Reading a nanobody interface on bacterial RelB, one variant at a time

Let's start with the target, which is labelled as the addiction module antitoxin RelB, from bacteria. The chain we are looking at may be only one domain of it.

Target sequence: MEVRYSIALHPSVHKEDLPKLDKMWRRKIRDSVRSKLTTAPELFGVPLRQTLGGLRKLRVGDYRVIYQIEKKVVQILIISHRSVVYKDILKRIH

The binder is a nanobody, and its residues are numbered straight along the chain rather than by an antibody scheme.

Starting design: QVQLVESGGGLVQVGGSLRLSCVVSGSDFSYADMGWYRQAPGKRREMVADIDSDDDTIYAGSVKGRFTISRDNAKKTSYLQMNNVKPEDTGVYYCRLSDWNDYWGQGTQVTVSS

Modelled complex:
Amino acid sequence: MEVRYSIALHPSVHKEDLPKLDKMWRRKIRDSVRSKLTTAPELFGVPLRQTLGGLRKLRVGDYRVIYQIEKKVVQILIISHRSVVYKDILKRIH
Amino acid sequence: QVQLVESGGGLVQVGGSLRLSCVVSGSDFSYADMGWYRQAPGKRREMVADIDSDDDTIYAGSVKGRFTISRDNAKKTSYLQMNNVKPEDTGVYYCRLSDWNDYWGQGTQVTVSS
């Protein structure tokens, strides 16, 4: 697929989420985000409901990438383990 | 904003050597993949060499054994050492940085002459 979107990281993803990942998972998640969300972010991720409406989720192993599509930019809001991602995203956004 | 600045291009005799450098600013260089691509007139841009954040390398078959890619994370710099150059190595060489997005330099001309 042709690259059609750029990636932007919420500052907390860079400051909080990425440092918690070991290098192998950071690379796997980055590669999945690049291959899937720069080409077809509306196809590869699933929409979220209720208070998280308008956001989408991509699964990478036991990790979840929560993002929002704005024009030609995919805004990555959180990268977190599946066991805590919904609690953590609610705290990160209002 | 990410910027990539190539240098070291120029004229080199067949069988000679040349070292290209790419200095990167505005990125988390340590986790990025770096690469070198080239484009000859009338041809498509092709991969020459790639080096990931673990220093694992991949080379195009046409340059294996002659070119070496390396990186210096402290200087945020990628290098392409070109040895035993051939006329088909002539072209514009582009540095590539891949983190969450792809970034490209403006290119540096390499011309192999007899």

Everything here, poses and outcomes alike, comes from computation, so when I speak of an effect on binding, I mean a predicted one. Nobody has measured these proteins for us.

How does the starting design sit? Its three loops cover a patch of the target that combines a helical surface rich in arginine and lysine with a greasy area nearby. In CDR1, the binder's D28 forms a salt bridge with the target's R26, D33 forms one with R30, and Y31 lies against R26 while its backbone hydrogen-bonds to R30. In CDR2, D54 pairs with K23 and R27, and S53 hydrogen-bonds to the same two residues. In CDR3, W100 covers I7, L9, L18, R30, V33 and I79. Beside it, N101 rests on S6 and I7 and hydrogen-bonds to the backbone of I7, and D102 forms a salt bridge with R34. One awkward spot is the binder's R96, which sits near R34 with the same charge. This design is the parent sequence we begin from.

1. The first variant is Y31E + W100G. We have just met both old residues: Y31 against R26, and W100 spread over the greasy patch. The mutations likely make a far looser binder than the parent sequence. The model finds no reliable placement for the variant, so there are no new contacts to read. A plausible reason is that glycine has no side chain to cover what tryptophan covered, though Y31E changes at the same time. The parent sequence stays as it was.

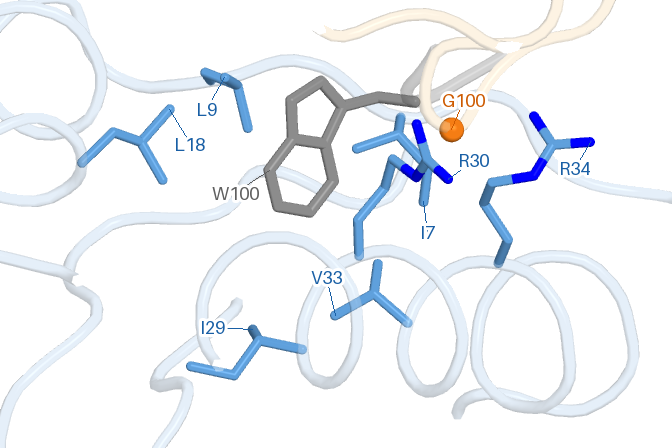
W100G laid onto the earlier design's pose, old side chain gray and new one orange, with the target's I7, L9, L18, I29, R30, V33 and R34 in blue. Throughout, dashed lines are the polar contacts of just the one model drawn; the description keeps to bonds found in a majority of the models.

2. Next comes D28E + Y31N + D99E. D28 pairs with R26, Y31 lies against R26, and the backbone of D99 hydrogen-bonds to R34. Two of these mutations keep the negative charge and lengthen the side chain, while the third swaps an aromatic ring for a small polar group. Once all three are in the sequence, affinity is expected to be lower. The predicted pose is again too uncertain to interpret. The lost ring at 31 may matter, but the three mutations cannot be separated. The parent sequence is unchanged.

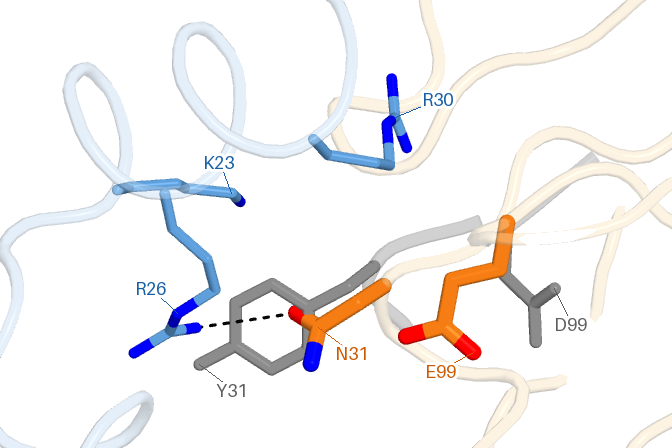
Y31N and D99E in close-up, with the target's K23, R26 and R30.

3. Now Y31D + D99G + N101T. The ring at 31 is exchanged for an acid, D99 loses its side chain, and N101, which touches S6 and I7 and bonds to the backbone of I7, becomes threonine. Together these mutations are predicted to weaken binding severely. No dependable pose comes back. An acid at 31 could in principle attract R26, yet it cannot replace the broad surface of an aromatic ring, and that may be part of the problem. We keep the same parent sequence.

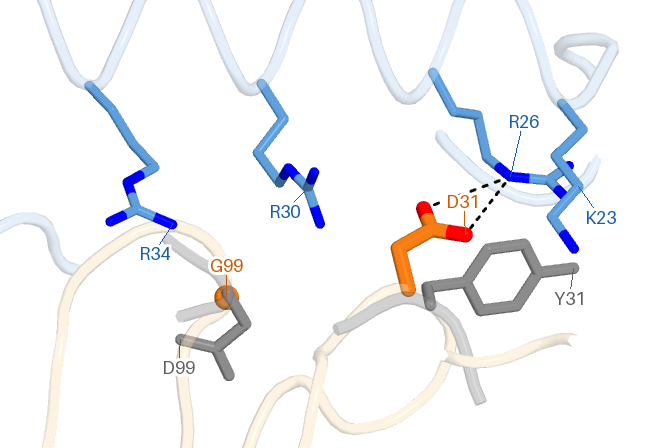
Y31D and D99G in close-up, with the target's K23, R26, R30 and R34.

4. The fourth variant is D28T + D54E + S98Y. D28 gives up its salt bridge with R26, D54 keeps its charge but grows longer, and S98, which only grazes R30 and R34, becomes a large aromatic residue. Evaluated for its computed effect on binding, the combination gets a favorable call. T28 now sits against the target's H14. E54 pairs with R26 and rests on K23. Y98 lies on R30 and R34, hydrogen-bonds to D31 and R34, and bonds through its backbone to R30. Elsewhere, Y31 reaches H14 and L18, and D33 adds R27, while S53 loses its hydrogen bonds and D102 its salt bridge. The likely gain is the extra surface of tyrosine at 98, although the trio was tested only as a set. All three mutations carry forward into a new parent sequence.

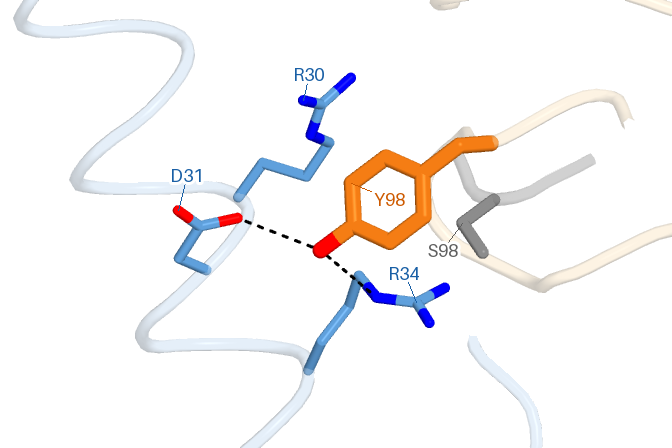
S98Y in close-up, with the target's R30, D31 and R34.

5. On that parent we try S30R + Y31F. S30 makes only slight contact with H14, while Y31 now lies against H14, L18 and R26. Within the binding region, this pair is predicted to favor binding to the target. F31 keeps those neighbors, adds P19, and has a backbone hydrogen bond to R30. R30 on the binder, not to be confused with the target's R30, makes only light contact with H14 and P19. T28 also gains a hydrogen bond to H14. Phenylalanine lacks tyrosine's hydroxyl, which may suit the greasy neighbors L18 and P19. Both mutations join the parent sequence.

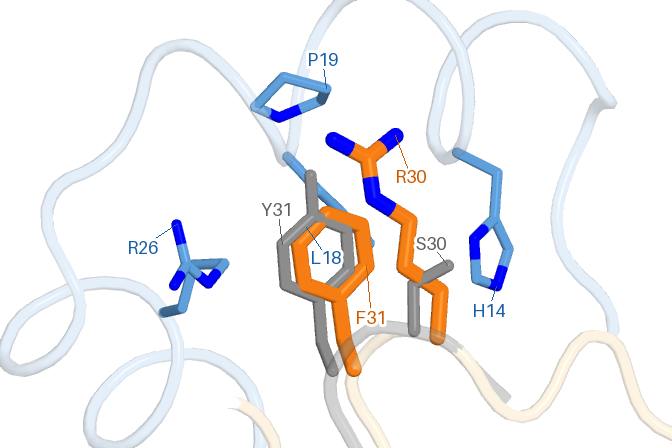
Y31F and S30R in close-up, with the target's H14, L18, P19 and R26.

6. Here we have D55S + Y98D + D99S. D55 has no lasting contact with the target, Y98 lies on R30 and R34, and D99 bonds to R34 through its backbone. The variant is likely neither tighter nor looser than the parent sequence, or close to it. D98 exchanges the aromatic contact for salt bridges with R30 and R34, but it also sits close to the target's D31, which carries the same charge. S99 keeps the backbone bond. The new attractions and the lost ring may roughly cancel. The parent sequence does not change.

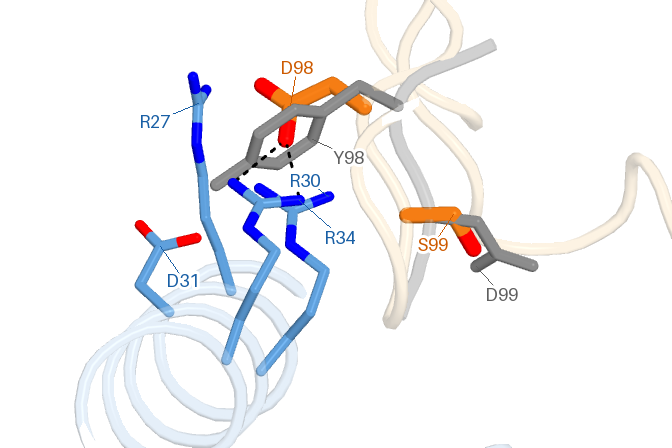
Y98D and D99S in close-up, with the target's R27, R30, D31 and R34.

7. This variant is R30N + D52E + D102N. The binder's R30 makes light contact with H14 and P19, D52 holds salt bridges with K23 and R27, and D102 just reaches R34. With these mutations in the sequence, affinity is expected to be much lower. The model gives no trustworthy placement. D52E preserves the charge, so if it contributes, the extra length of glutamate is the natural suspect, but the other two mutations could be responsible. The parent sequence stays.

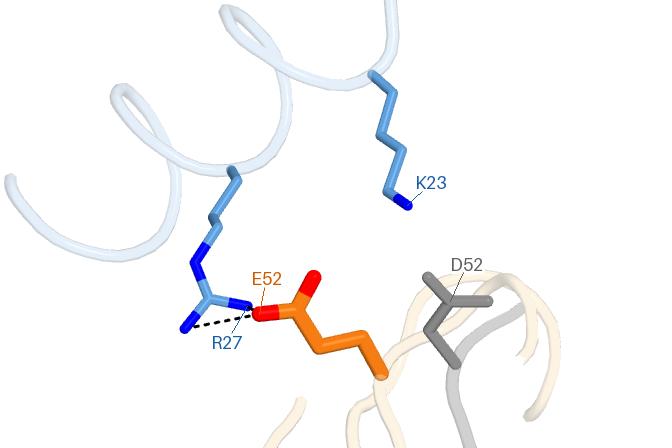
D52E in close-up, with the target's K23 and R27.

8. Next is A32W + D56Y + N101Y. A32 makes a slight contact with R30, D56 forms a salt bridge with K23, and N101 holds its place beside S6 and I7. All three become large aromatic residues. The set is predicted to weaken binding by a wide margin, and the interface cannot be modelled with confidence. Added bulk at positions that held small or medium side chains may be hard to accommodate. We return to the same parent sequence.

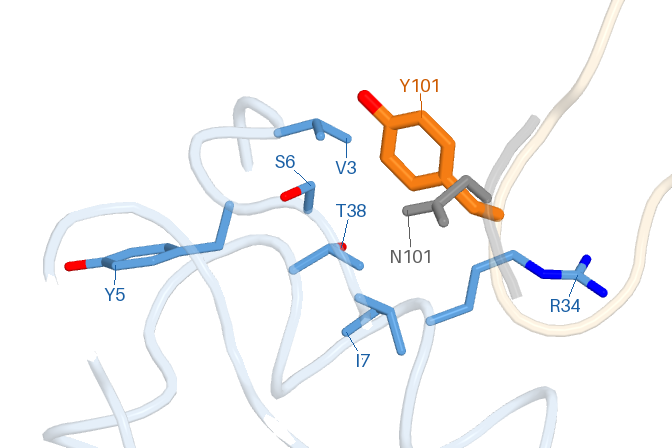
N101Y in close-up, with the target's V3, Y5, S6, I7, R34 and T38.

9. Now S53G + W100Y + D102E. S53 no longer has a steady contact, W100 covers I7, L9, L18, I29, R30, V33 and I79, and D102 lightly touches R34. The computed effect of the trio on binding is called favorable. Y100 touches fewer residues, namely I7, L9, R30 and V33, but its backbone hydrogen-bonds to R34. E102 still only brushes R34, G53 touches nothing, and R96 is no longer crowded against R34. Tyrosine may serve here because it remains aromatic while being smaller than tryptophan. All three mutations enter the parent sequence.

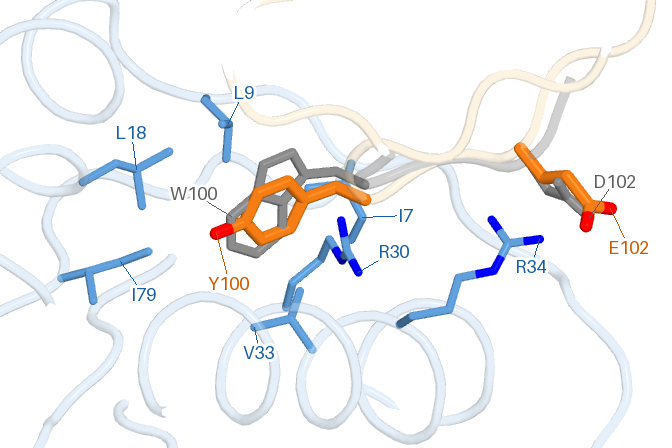
W100Y and D102E in close-up, with the target's I7, L9, L18, R30, V33, R34 and I79.

10. The next variant is T28V + F31Y + N101D. T28 sits against H14, F31 against L18, P19 and R26, and N101 against I7, with a side-chain hydrogen bond to that residue's backbone. Within the binding region, these mutations are predicted to disfavor binding strongly. No clear pose emerges. F31Y puts a hydroxyl back near greasy neighbors, which could contribute, though nothing here isolates it. The parent sequence holds.

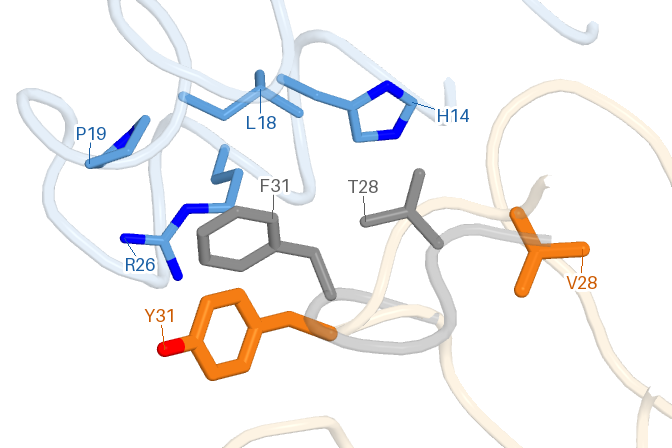
F31Y and T28V laid onto the earlier design's pose, with the target's H14, L18, P19 and R26.

11. We turn to D56N + Y98N + Y100F. D56 pairs with K23, Y98 lies on R30 and R34 and hydrogen-bonds to D31, and Y100 is as we just left it. The variant is likely a much looser binder than the parent sequence. This time the pose is readable. N56 merely grazes K23, N98 keeps only a hydrogen bond to R34, and F100 covers L18 as well as its old neighbors but loses the backbone bond to R34. The missing negative charge at 56 and the missing ring at 98 both plausibly cost something. The parent sequence is kept.

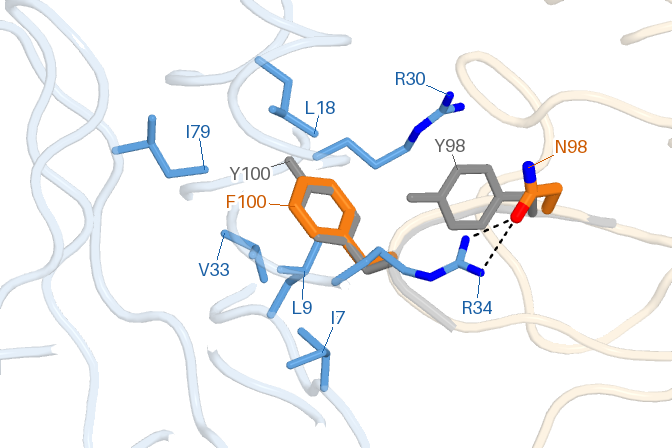
Y100F and Y98N in close-up, with the target's I7, L9, L18, R30, V33, R34 and I79.

12. Here is T28D + E54D + Y98D. T28 touches H14, E54 rests on K23 and pairs with R26, and Y98 spans R30 and R34. With all three in place, affinity is expected to be far lower. D28 still touches H14, D54 pairs with K23 instead of R26, and D98 pairs with R34 alone. Y100 loses its backbone bond to R34, and R96 again crowds that arginine. One salt bridge at 98 probably does not repay the lost aromatic contact. We stay with the parent sequence.

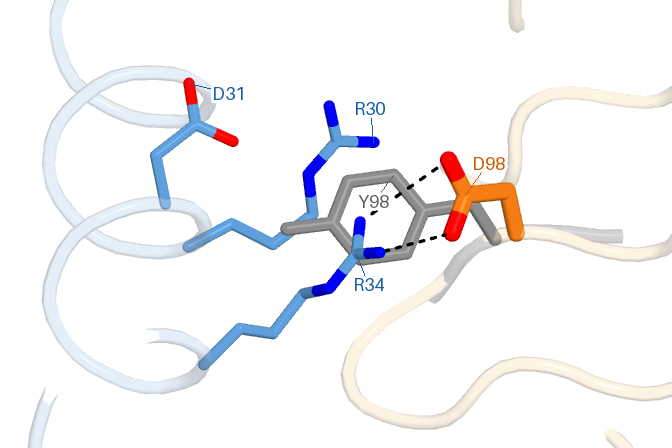
Y98D in close-up, with the target's R30, D31 and R34.

13. Two mutations now, Y98D + D99S. Y98 is unchanged from the last description, and D99 has only light contact with H14 and R30. The pair is predicted to weaken binding greatly. D98 pairs with R34, S99 gains a backbone bond to R34, and F31 touches H14, but Y100 loses its backbone bond and N101 its contact with I7. The same pair was roughly neutral in the sixth variant, alongside D55S and with tryptophan at 100. The cost may therefore depend on the surrounding sequence, though the contacts do not settle how. The parent sequence remains.

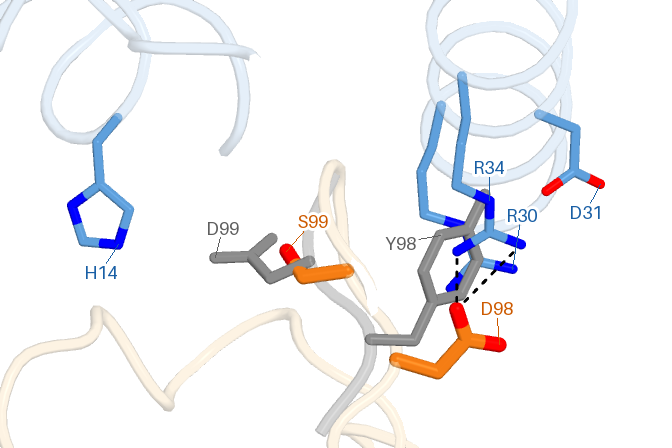
Y98D and D99S in close-up, with the target's H14, R30, D31 and R34.

14. The next set is R30W + F31D + E54Q. The binder's R30 barely meets P19, F31 lies on L18, P19 and R26, and E54 rests on K23 and pairs with R26. Evaluated for its predicted effect on binding, the set gets a strongly unfavorable call. The pose is unresolved. Losing the ring at 31 and the charge at 54 removes two kinds of contact at once, which may explain the drop. The parent sequence is untouched.

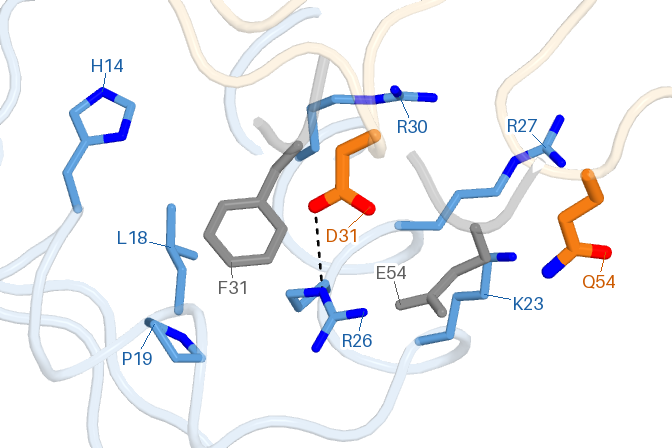
F31D and E54Q in close-up, with the target's H14, L18, P19, K23, R26, R27 and R30.

15. This variant is E54D + Y98D + D99S, the pair from the thirteenth variant with a shorter acid at 54. E54, Y98 and D99 have the contacts already described. The combination is predicted to disfavor binding strongly. D54 keeps its salt bridge with R26 but no longer rests on K23, and D98 pairs with R34. N101 shifts from I7 to S6 and the backbone of Y5, and Y100 loses its backbone bond. The lost ring at 98 is again a reasonable suspect, and any separate effect of E54D stays hidden. The parent sequence carries on.

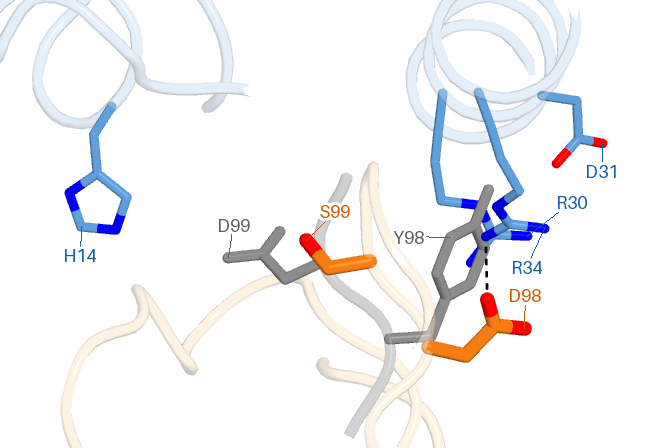
Y98D and D99S in close-up, with the target's H14, R30, D31 and R34.

16. Now D55S + I58K + D99H. D55 and I58 have no steady contact with the target, and D99 only skims H14 and R30. These mutations likely make a tighter binder than the parent sequence. H99 lightly touches L9, L18 and R30, F31 regains H14, and S55 stays clear of the target. K58 lands near R27, a like charge that would normally be unhelpful. The visible contacts do not really explain the gain. All three mutations are carried forward.

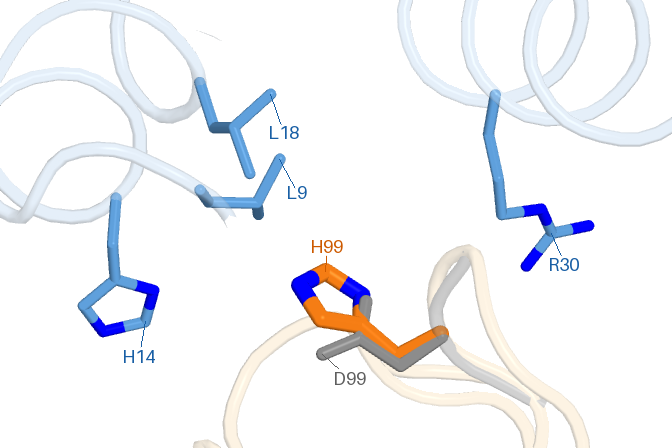
D99H in close-up, with the target's L9, H14, L18 and R30.

17. On this parent we look at D52E + E102K. D52 pairs with K23 and R27, and E102 lightly touches R34. Once both mutations are in the sequence, affinity is expected to be far lower, and no firm pose is found. Lysine at 102 would place a positive charge near R34, a likely source of repulsion, while D52E again accompanies a poor prediction. The parent sequence stays.

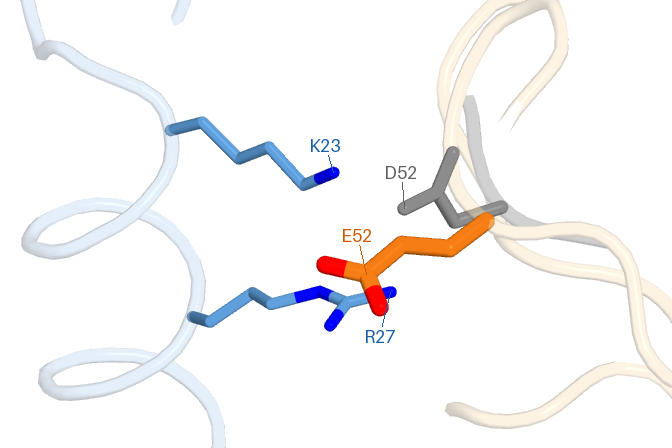
D52E laid onto the earlier design's pose, with the target's K23 and R27.

That was the last variant, so the overall best is the design from the sixteenth.

Final design: QVQLVESGGGLVQVGGSLRLSCVVSGSTFRFADMGWYRQAPGKRREMVADIDGESDTKYAGSVKGRFTISRDNAKKTSYLQMNNVKPEDTGVYYCRLYHYNEYWGQGTQVTVSS

It is predicted to bind far better than the starting design, with a confidently modelled interface.

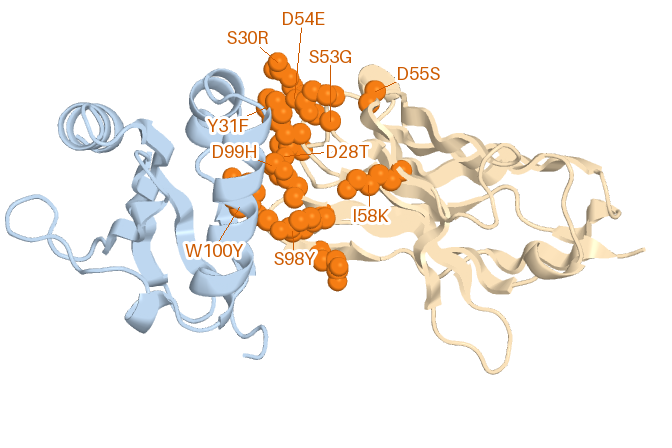
The whole final complex, target in pale blue and binder in pale orange, with the side chains that differ from the start as orange spheres.

So what does this target want from a binder? The predictions favor acids facing its basic helical surface: D33 toward R27 and R30, D52 toward K23 and R27, E54 toward K23 and R26, and D56 toward K23. D33 was never varied, so its role rests on contacts alone. At 52, aspartate looks preferable to glutamate, since both variants with the longer acid fell sharply, though each had other mutations.

Position 31 wants an aromatic side chain, with phenylalanine the best supported, against H14, L18, P19 and R26. Position 98 favors tyrosine across R30 and R34; aspartate there was neutral once and costly three times, always in company. Position 100 favors tyrosine over I7, L9, R30 and V33, and N101 beside I7 is best left alone. Threonine at 28 sits well against H14.

What should we avoid? The predictions speak against glycine at 100, acids or asparagine at 31, and, more tentatively, lysine at 102 near R34. Most mutations traveled in groups, so these are leanings to test one at a time.